# Mutations in a nanobody designed against a putative archaeal adenylate kinase

The target was a putative adenylate kinase from Archaea, possibly one domain of it: MFEGMIVICGTPGTGKTTLGRMLERENYEVIHLTDFVKSKKLYTCYDEEFGSYVIDEERMVENLLAKREKVEKPGKPLIVEGIGATLLPKKTVHLCIILTCDPAIIEKRLKGKGYPRMKIERNIEAENLSVILGDALEKFGEEQCVQIDTTDLTKEDLLEKVKKLIRRHLKT

The starting binder was a nanobody (VHH) of 116 residues: EVKLVESGGGLVQPGGSLRLSCAASGSLVSRLRMGWYRQTPGKQRDLVADIRPSGSINYGDSVKGRFTISRDNTKNTVYLQMNSLKPEDTAVYYCYGYRLQSGVYWGQGTQVTVSS

Predicted structure:
């Protein structure tokens, strides 16, 4: 059975970055896609209107696969968190975890992070339409995806739920 | 700023056809996923079809086999060919665009009415 990367995706504000940092503290190998893309210049341009980089998908995938080969160990898969994780080839992904959350909570979190109003509104609409969830299911299939609604979970509850999922999938 | 402009709506008899167009202008529109949602009064918008820059297509269940989405990347325009139209296809059809991290963009909508 092929062992692949574990991806954590979701609309901004669903808790994926916080979860990734907590997993990192638990000695999992984690790549935070936003930082990875920026630091390795894996983008084609900067979107001034939205204040974000436009990912160079092909270069990002190549660099992630190269990083995986260097860091992955038995029982310690590479975890990739970020909205662009659904761009990874299906064959390279063992488990996709999709975080969803009540749009009202996402709105509060993004306001607290100082996001521009237009960026907040457009991402809330993406969550309302289940864009990231739909992309993940289409890309990886229902058997490789687990949706977690984070609306009523503490970050500690979420961490423990995800650690159990990872352990369960790695043993099988 | 990204701007989406729909055209091609109108009144048609059951069994008829219509072709919708949505032209995108603005920064980086070649990287948008584009398509249509439709809405009847009092209901949420439902996906009709979308097409990625790569050419990958997704259809709503109620339109599979009757509607065809296509894309002209040189004009940043998507087309929806609607065949075998039924009264239940009557709705406002909204062009939408999506780009990773940028979120969702909407057009103003075009009315499609299927009536005998």
């Amino acid at each position: 059975m092929f062992e692949g990367m574990i991806v954590i995706c979701g609309t901004p504000g669903t808790g994926k970055t916080t979860l990734g940092r907590m997993l990192e503290r638990e000695n999992y190998e984690v790549i935070h896609l936003t930082d990875f893309v920026k630091s390795k210049k894996l983008y084609t341009c900067y979107d001034e209107e939205f204040g974000s980089y436009v990912i160079d998908e092909e270069r990002m995938v190549e660099n992630l696969l190269a990083k995986r080969e260097k860091v992955e160990k038995p029982g310690k898969p590479l975890i990739v968190e970020g909205i662009g994780a659904t761009l990874l080839p299906k064959k390279t992904v063992h488990l996709c975890i999709i975080l969803t959350c009540d749009p009202a909570i996402i709105e509060k979190r993004l306001k607290g992070k100082g996001y521009p109003r237009m960026k907040i509104e457009r991402n809330i609409e993406a969550e309302n339409l289940s864009v990231i969830l739909g992309d993940a299911l289409e890309k990886f299939g229902e058997e490789q995806c687990v949706q977690i609604d984070t609306t009523d979970l503490t970050k500690e509850d979420l961490l423990e739920k995800v650690k159990k999922l990872i352990r369960r999938h790695l043993k099988t | 700023e990204v701007k989406l402009v729909e055209s091609g709506g109108g009144l048609v008899q059951p069994g008829g056809s219509l072709r919708l167009s949505c032209a995108a202008s603005g920064s980086l529109v070649s990287r948008l996923r584009m398509g249509w949602y439709r809405q009847t009064p009092g209901k949420q918008r439902d996906l009709v079809a979308d097409i990625r820059p790569s050419g990958s297509i997704n259809y709503g269940d109620s339109v599979k086999g009757r509607f065809t989405i296509s894309r002209d990347n040189t004009k940043n325009t998507v087309y929806l060919q609607m065949n075998s139209l039924k009264p239940e296809d009557t709705a406002v059809y909204y062009c939408y665009g999506y780009r990773l991290q940028s979120g969702v963009y909407w057009g103003q909508g075009t009315q499609v009415t299927v009536s005998s």

Residues are numbered sequentially along each chain, not by an antibody scheme. The site spanned target strands around Asp47 and Val54, a loop carrying Phe50, and helices bearing Ile83 and the stretch from Arg122 to Asp135. The binder met it with all three CDRs and a few framework residues. Every structure and binding effect described here was computed, not measured. Each candidate was made from the running best and compared with it, and its mutations were carried forward only if it took that place.

Candidate 1. Binder Val104 in CDR3, which lay against target Glu125, Ala126 and Leu129 and shared a backbone hydrogen bond with Arg122, was changed to Gln. With this mutation, the binder ended up binding far worse in the prediction. No reliable bound arrangement emerged. A longer, polar side chain probably suited this largely nonpolar helix surface poorly.

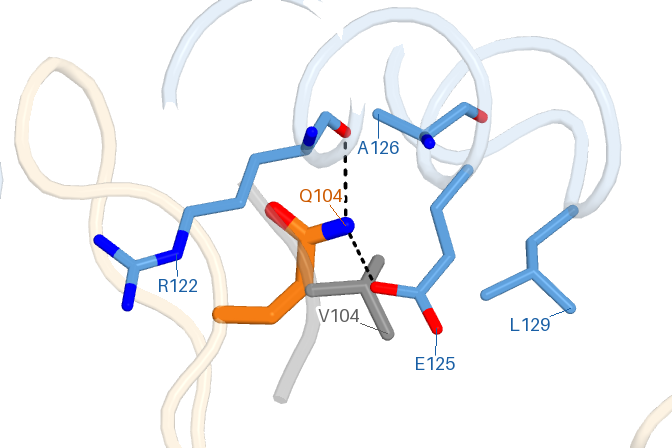
Val104 to Gln beside target Arg122, Glu125, Ala126 and Leu129, with the old side chain gray, the new one orange and target residues blue. Each close-up shows one of several predicted models, with close polar atoms joined by dashes; some don't hold up in repeat predictions, and the text doesn't count them.

Candidate 2. The mutations were Asn58 to Arg in CDR2 and Ser102 to Val in CDR3. Asn58 had grazed target Glu138, and Ser102 had rested on Phe50. Once both were introduced, the binder became a tighter binder by prediction, and the new running best. Val102 offered Phe50 a more hydrophobic partner, while Arg58 brought positive charge lightly against target Gly134, Asp135 and Glu138. Either could have helped.

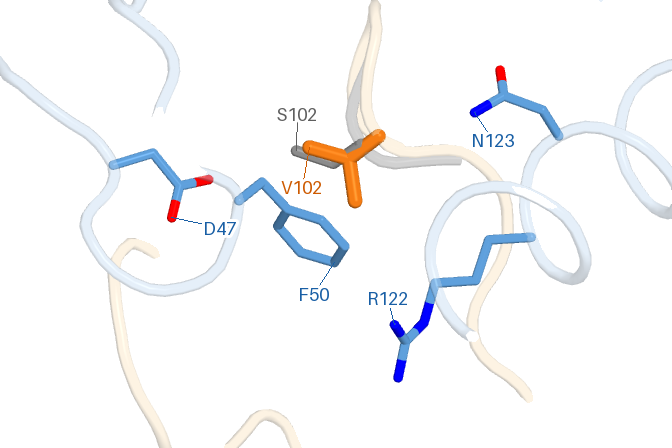
Ser102 to Val, with target Asp47, Phe50, Arg122 and Asn123.

Candidate 3. Binder Gln101 in CDR3, then touching target Ile55, was changed to Asp. Introduced into this binder, the mutation was a predicted improvement for binding and was kept. Asp101 formed a salt bridge with target Lys119, a hydrogen bond to Ser52 and a backbone hydrogen bond to Asn123. Binder Arg58 also gained a salt bridge with Glu138. The short carboxylate appeared well matched to its lysine and serine neighbours.

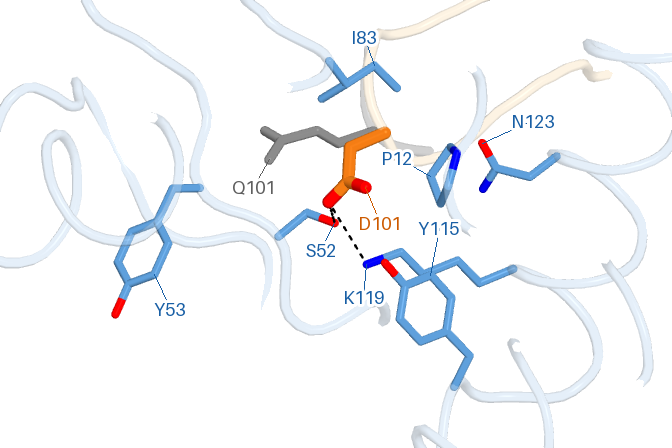
Gln101 to Asp, with target residues including Ser52, Lys119 and Asn123.

Candidate 4. This combined Ser56 to Tyr in CDR2 with Leu100 to Ile and Val104 to Ile in CDR3. Ser56 had no lasting contact, Leu100 lay on target Ile83, and Val104 held its original helix contacts. As for this set, the binder ended up with worse predicted binding. Tyr56 hydrogen-bonded to target Glu138 and Ile100 stayed on Ile83, but Ile104 lacked the contact with Leu129. Poorer CDR3 packing may have outweighed the new bond.

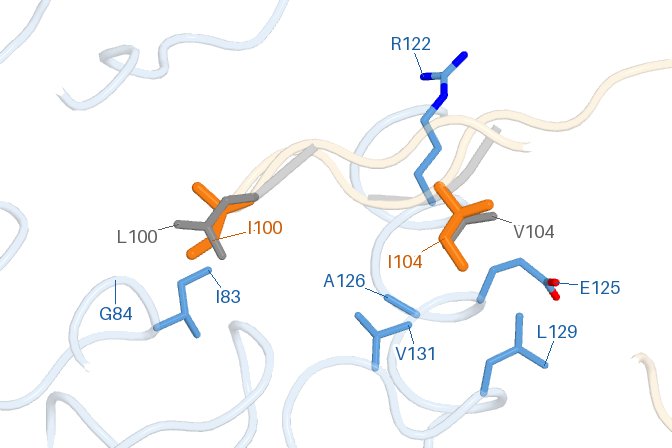
Val104 to Ile and Leu100 to Ile, with target Ile83, Glu125, Ala126 and Leu129.

Candidate 5. Arg58 to Asn accompanied Leu100 to Ile and Val104 to Ile. Arg58 had been paired with target Glu138, Leu100 with Ile83, and Val104 with the helix from Arg122 to Leu129. Once these were introduced, the binder became weaker in the model. Asn58 touched Glu138 without a salt bridge, Ile100 added Gly84, and Ile104 again missed Leu129. Hydrogen bonds from binder Asp101 to Asn123 and Trp106 to Glu125 also disappeared, leaving several possible causes.

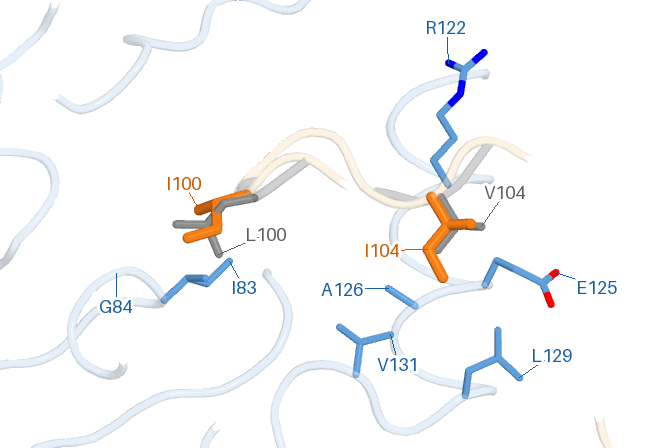
Val104 to Ile and Leu100 to Ile, with target Ile83, Gly84, Arg122 and Leu129.

Candidate 6. Binder Tyr98 in CDR3, which sat against target Val131, was changed to Arg. In this binder, the mutation was a large predicted setback for binding. Arg98 still touched Val131 and formed a salt bridge with Asp135, but binder Arg52 lost its own bridge to Asp135, and Asp101 lost its bonds to Lys119 and Asn123. The new arginine probably competed for an occupied partner while placing charge on a hydrophobic patch.

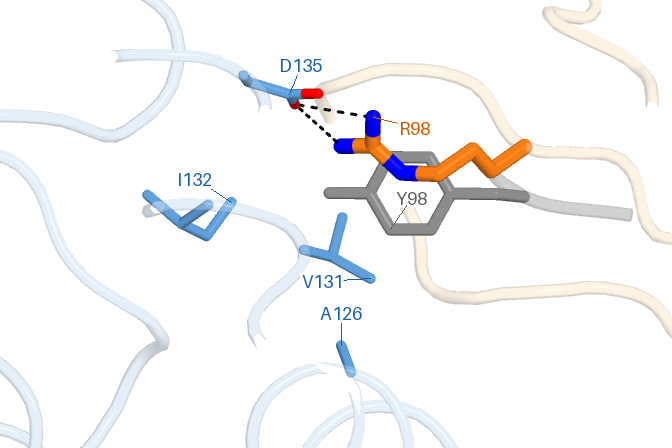
Tyr98 to Arg, with target Ala126, Val131, Ile132 and Asp135.

Candidate 7. The mutations were Ser54 to Asp, Ser56 to Tyr and Val104 to Ile. Neither CDR2 serine had a stable contact, and Val104 lay on target Glu125, Ala126 and Leu129. With this trio, the binder ended up with better predicted binding and became the running best. Tyr56 lay against target Glu138 and Lys139 and hydrogen-bonded to their backbone, Ile104 traded Leu129 for Val131, and Asp54 made no consistent contact. Binder Arg31 and Arg52 gained hydrogen bonds to the target backbone, although Arg58 lost its salt bridge. The contrast with candidate 4 could reflect adding Asp54, retaining Leu100, or both.

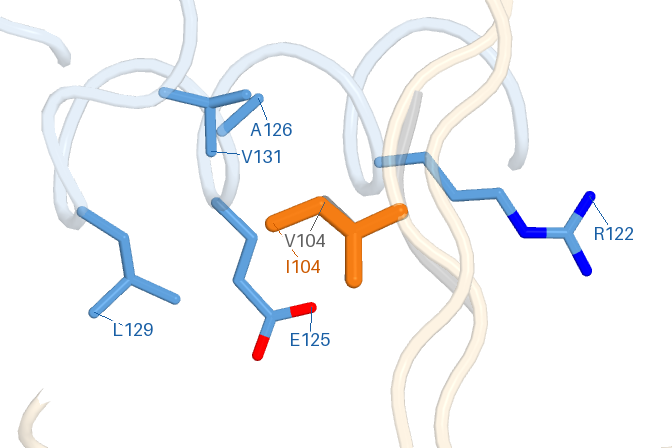
Val104 to Ile, with target Arg122, Glu125, Ala126, Leu129 and Val131.

Candidate 8. Binder Arg52 in CDR2 was changed to Thr. It had bridged to target Asp135 and hydrogen-bonded to the Thr86 backbone, while lying near the like charge of Lys139. Once Thr was introduced, the binder became weaker by prediction. Thr52 held no contact, so losing both bonds apparently cost more than relieving any repulsion returned.

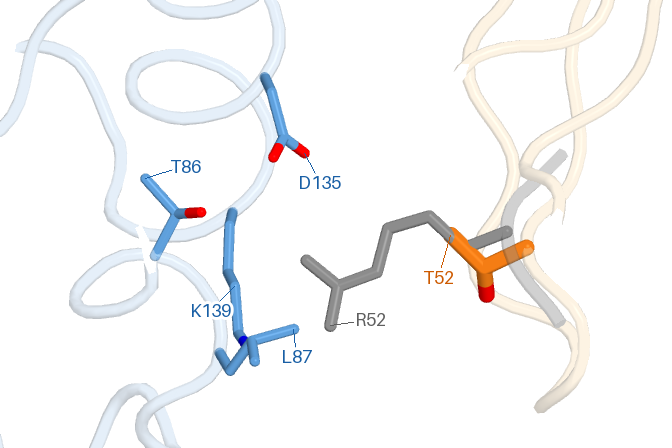
Arg52 to Thr, with target Thr86, Leu87, Asp135 and Lys139.

Candidate 9. Leu100 to Ile was tested alone, the leucine now touching target Ile83 and Leu87. Introduced into this binder, it was a setback for predicted binding. Ile100 touched the same residues, so the contacts did not explain the result. Branching nearer the backbone may have fitted less well here.

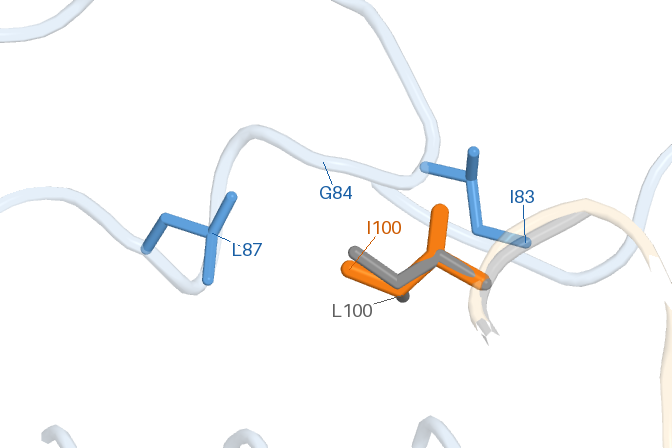
Leu100 to Ile, with target Ile83, Gly84 and Leu87.

Candidate 10. Arg31 to Phe in CDR1 was combined with Leu100 to Ile. Arg31 had touched target Val54 and hydrogen-bonded to Thr44 and the Ile55 backbone, while Leu100 lay on Ile83 and Leu87. As for this pair, the binder ended up with better computed binding and became the running best. Phe31 had no persistent contact, and Ile100 kept only Ile83. However, binder Ser30 gained a hydrogen bond to Glu57, Leu32 reached Leu87 and Arg33 reached Glu138, while Leu28 and Asp101 gave up some packing. Comparison with candidate 9 pointed to Phe31, which perhaps acted indirectly by letting CDR1 settle differently.

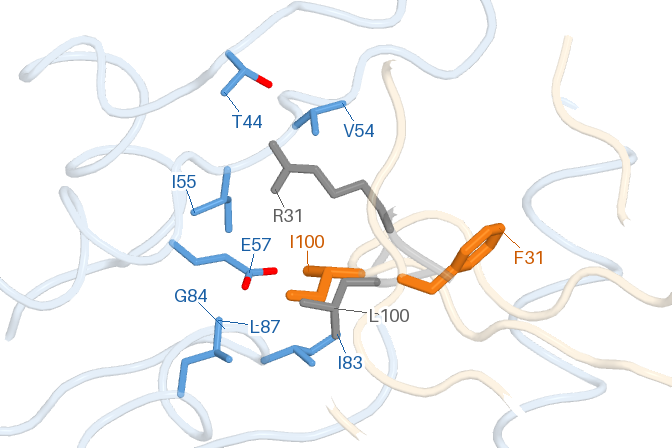
Leu100 to Ile and Arg31 to Phe, with target Thr44, Val54, Ile55, Ile83 and Leu87.

Candidate 11. The mutations were Ile57 to Thr, Arg58 to Asn and Val102 to Asp. Ile57 had brushed target Glu138, Arg58 had covered Gly134 and Glu138, and Val102 had rested on Phe50 with a backbone hydrogen bond to Asn123. Once these were introduced, the binder became far weaker in the prediction. Asp102 left Phe50 for a salt bridge with Arg122, Thr57 made no contact, and Asn58 kept only Glu138. The binder shifted, breaking Ser30's bond to Glu57 and bringing its Asp54 near that acidic target residue, which was probably unfavorable.

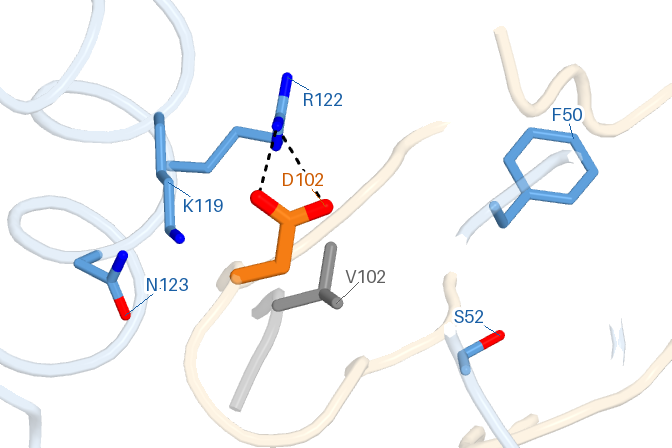
Val102 to Asp, with target Phe50, Lys119, Arg122 and Asn123.

Candidate 12. Ser30 to Trp in CDR1 was paired with Arg99 to Thr in CDR3. Ser30 had hydrogen-bonded to target Glu57, and Arg99 had formed a salt bridge with Asp47. Introduced together, they were a large setback for modelled binding. Trp30 lay on Ile55, Thr99 had no stable partner, and the binder moved, drawing its framework Tyr37 off Leu129. Lost polar anchors or the bulk of Trp could have been responsible.

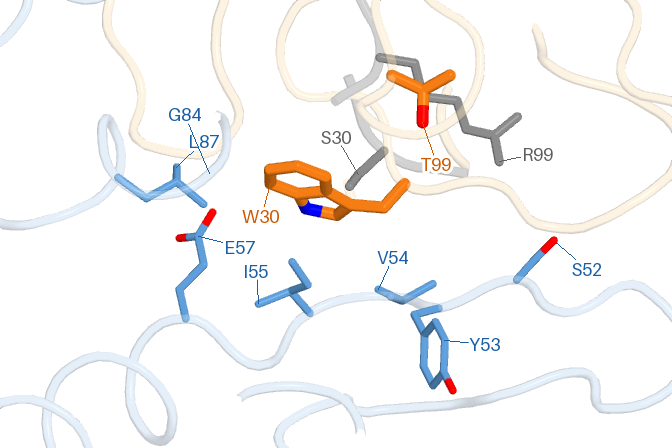
Ser30 to Trp and Arg99 to Thr, with target Val54, Ile55 and Glu57.

Candidate 13. This combined Arg33 to Lys in CDR1 with Tyr56 to Ser. Arg33 had bridged to target Asp135 and touched Glu138, and Tyr56 had lain against Lys139. With these mutations, the binder ended up with worse predicted binding. Lys33 preserved the salt bridge but missed Glu138, which Ser56 only skimmed. Reduced coverage of this helix was a plausible cause, even with charge conserved.

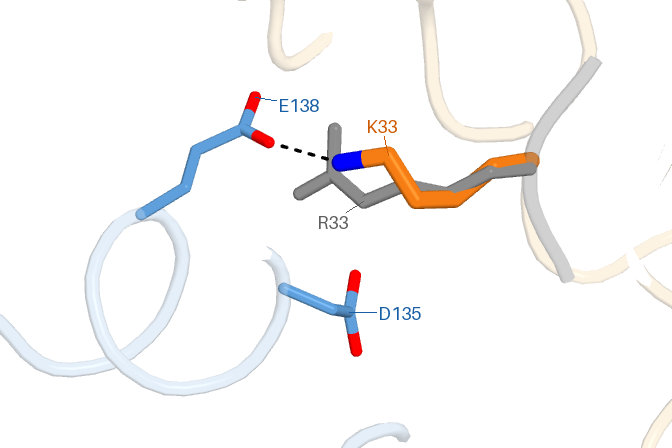
Arg33 to Lys, with target Asp135 and Glu138.

Candidate 14. The mutations were Ser30 to Thr, Tyr98 to Leu and Tyr105 to Gly. Ser30 had bonded to target Glu57, Tyr98 had spanned Ile83, Ala126, Val131 and Ile132, and Tyr105 in CDR3 had rested on Arg122. Once all were introduced, the binder became weaker by computation. Thr30 kept its hydrogen bond, but Leu98 reached only Val131 and Ile132, and Gly105 scarcely met Arg122. A new salt bridge from binder Glu1 to Arg122 apparently did not make up for the missing rings.

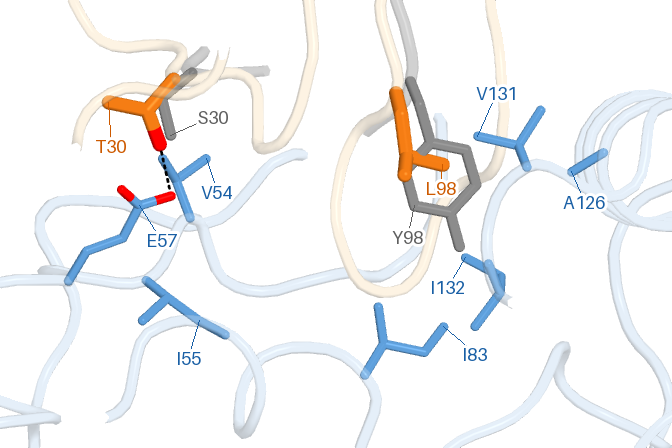
Tyr98 to Leu and Ser30 to Thr, with target Glu57, Ile83, Ala126, Val131 and Ile132.

Candidate 15. Arg58 to Asn and Val102 to Asp were made with Ile57 intact. Arg58 had contacted target Gly134 and Glu138, and Val102 had contacted Phe50 and Asn123. Introduced into this binder, the pair was a large predicted setback, so candidate 11's result did not require Thr57. Asn58 lost Gly134, and Asp102 bridged to Lys119 and Arg122 but left Phe50. Ser30 again lost its bond to Glu57. Trading nonpolar packing for a second carboxylate beside Asp101 may have been costly, though Asn58 could have contributed.

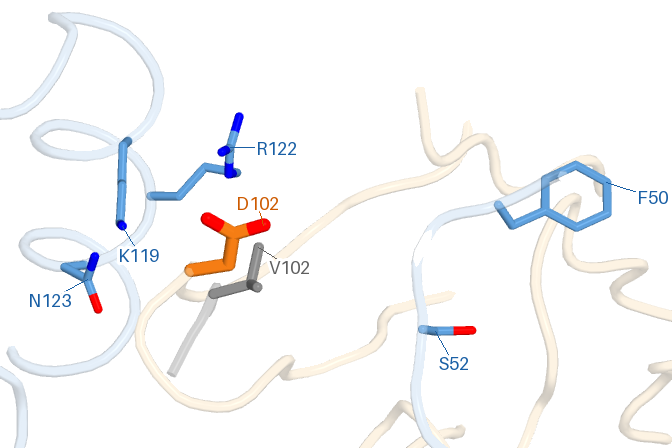
Val102 to Asp, with target Phe50, Ser52, Lys119 and Arg122.

Candidate 16. This combined Tyr56 to Ser, Ile100 to Tyr and Val102 to Ser. The old side chains had touched target Lys139, Ile83 and Phe50, respectively. As for this combination, the binder ended up binding worse in the model. Tyr100 lay on Ile55 and Gly84 instead, and both serines made only glancing contacts. Binder Val2 and Arg99 took up Phe50, and Arg33 bridged to Glu138, but these seemingly did not replace the original packing.

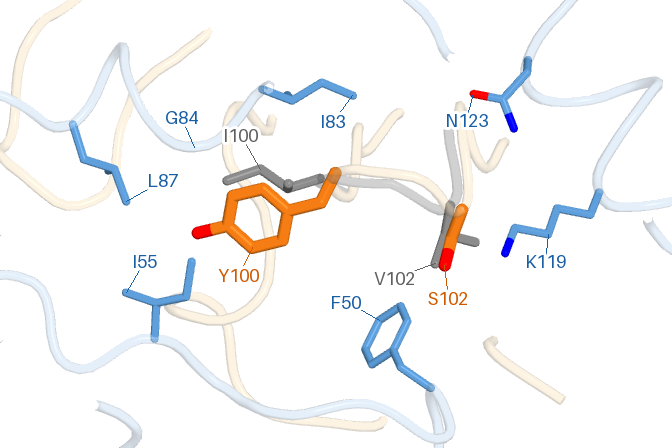
Ile100 to Tyr and Val102 to Ser, with target Phe50, Ile55, Ile83 and Gly84.

Candidate 17. Tyr56 to Ile was paired with Gly103 to Ile in CDR3. Tyr56 had rested on target Lys139, and Gly103 had lightly touched Arg122 and Asn123. Once both were introduced, the binder became far weaker by prediction. Ile56 contacted Glu138 and Lys139 and Ile103 met Arg122, while binder Arg52 lost a hydrogen bond to Thr86 and Tyr98 left Ala126. The contacts explained little of so large an effect, but CDR3 may have needed the flexibility of glycine.

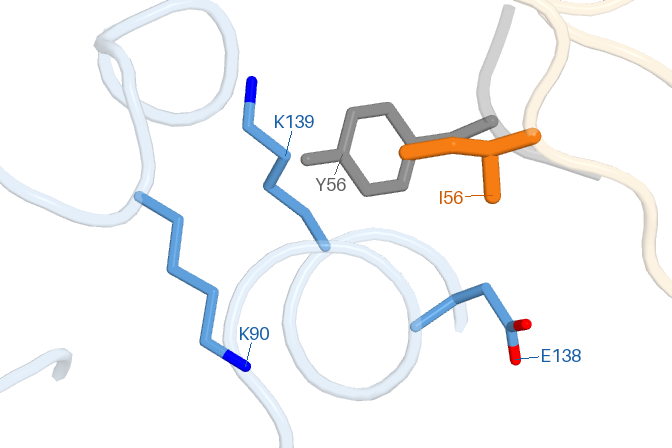
Tyr56 to Ile, with target Lys90, Glu138 and Lys139.

The best design overall was candidate 10: EVKLVESGGGLVQPGGSLRLSCAASGSLVSFLRMGWYRQTPGKQRDLVADIRPDGYIRYGDSVKGRFTISRDNTKNTVYLQMNSLKPEDTAVYYCYGYRIDVGIYWGQGTQVTVSS

It carried Phe31, Asp54, Tyr56, Arg58, Ile100, Asp101, Val102 and Ile104, and was predicted to bind far better than the start. Its interface was modelled with confidence and included a salt bridge from binder Asp54 to target Lys139.

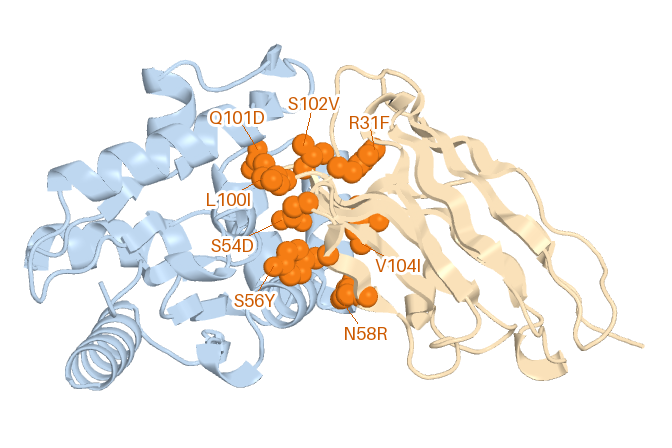
The whole final complex, with the target pale blue, the binder pale orange and side chains that differ from the start as orange spheres.

For this target, the predictions favored a largely hydrophobic CDR3 flanked by matched charges. The clearest preferences, from single mutations, were binder Asp101 facing target Lys119 and Ser52, Arg52 reaching Asp135 and Thr86, Tyr98 over the patch around Val131, and a nonpolar Val or Ile at 104 against Glu125 and Ala126. Position 100 held an aliphatic side chain on Ile83, with Leu preferred when compared directly and Ile carried along with Phe31, which seemed to help indirectly.

Combined mutations gave less certain support to Val102 on target Phe50, Arg99 at Asp47, Arg33 and Arg58 along the acidic helix, Tyr56 and Asp54 near Lys139, a small hydroxyl at 30 for Glu57, Gly103, and Tyr105 on Arg122. The predictions argued against Gln at 104, Arg at 98, a short neutral residue at 52 and probably Asp at 102. A new salt bridge was not favored when it came at the expense of existing packing or another residue's partner.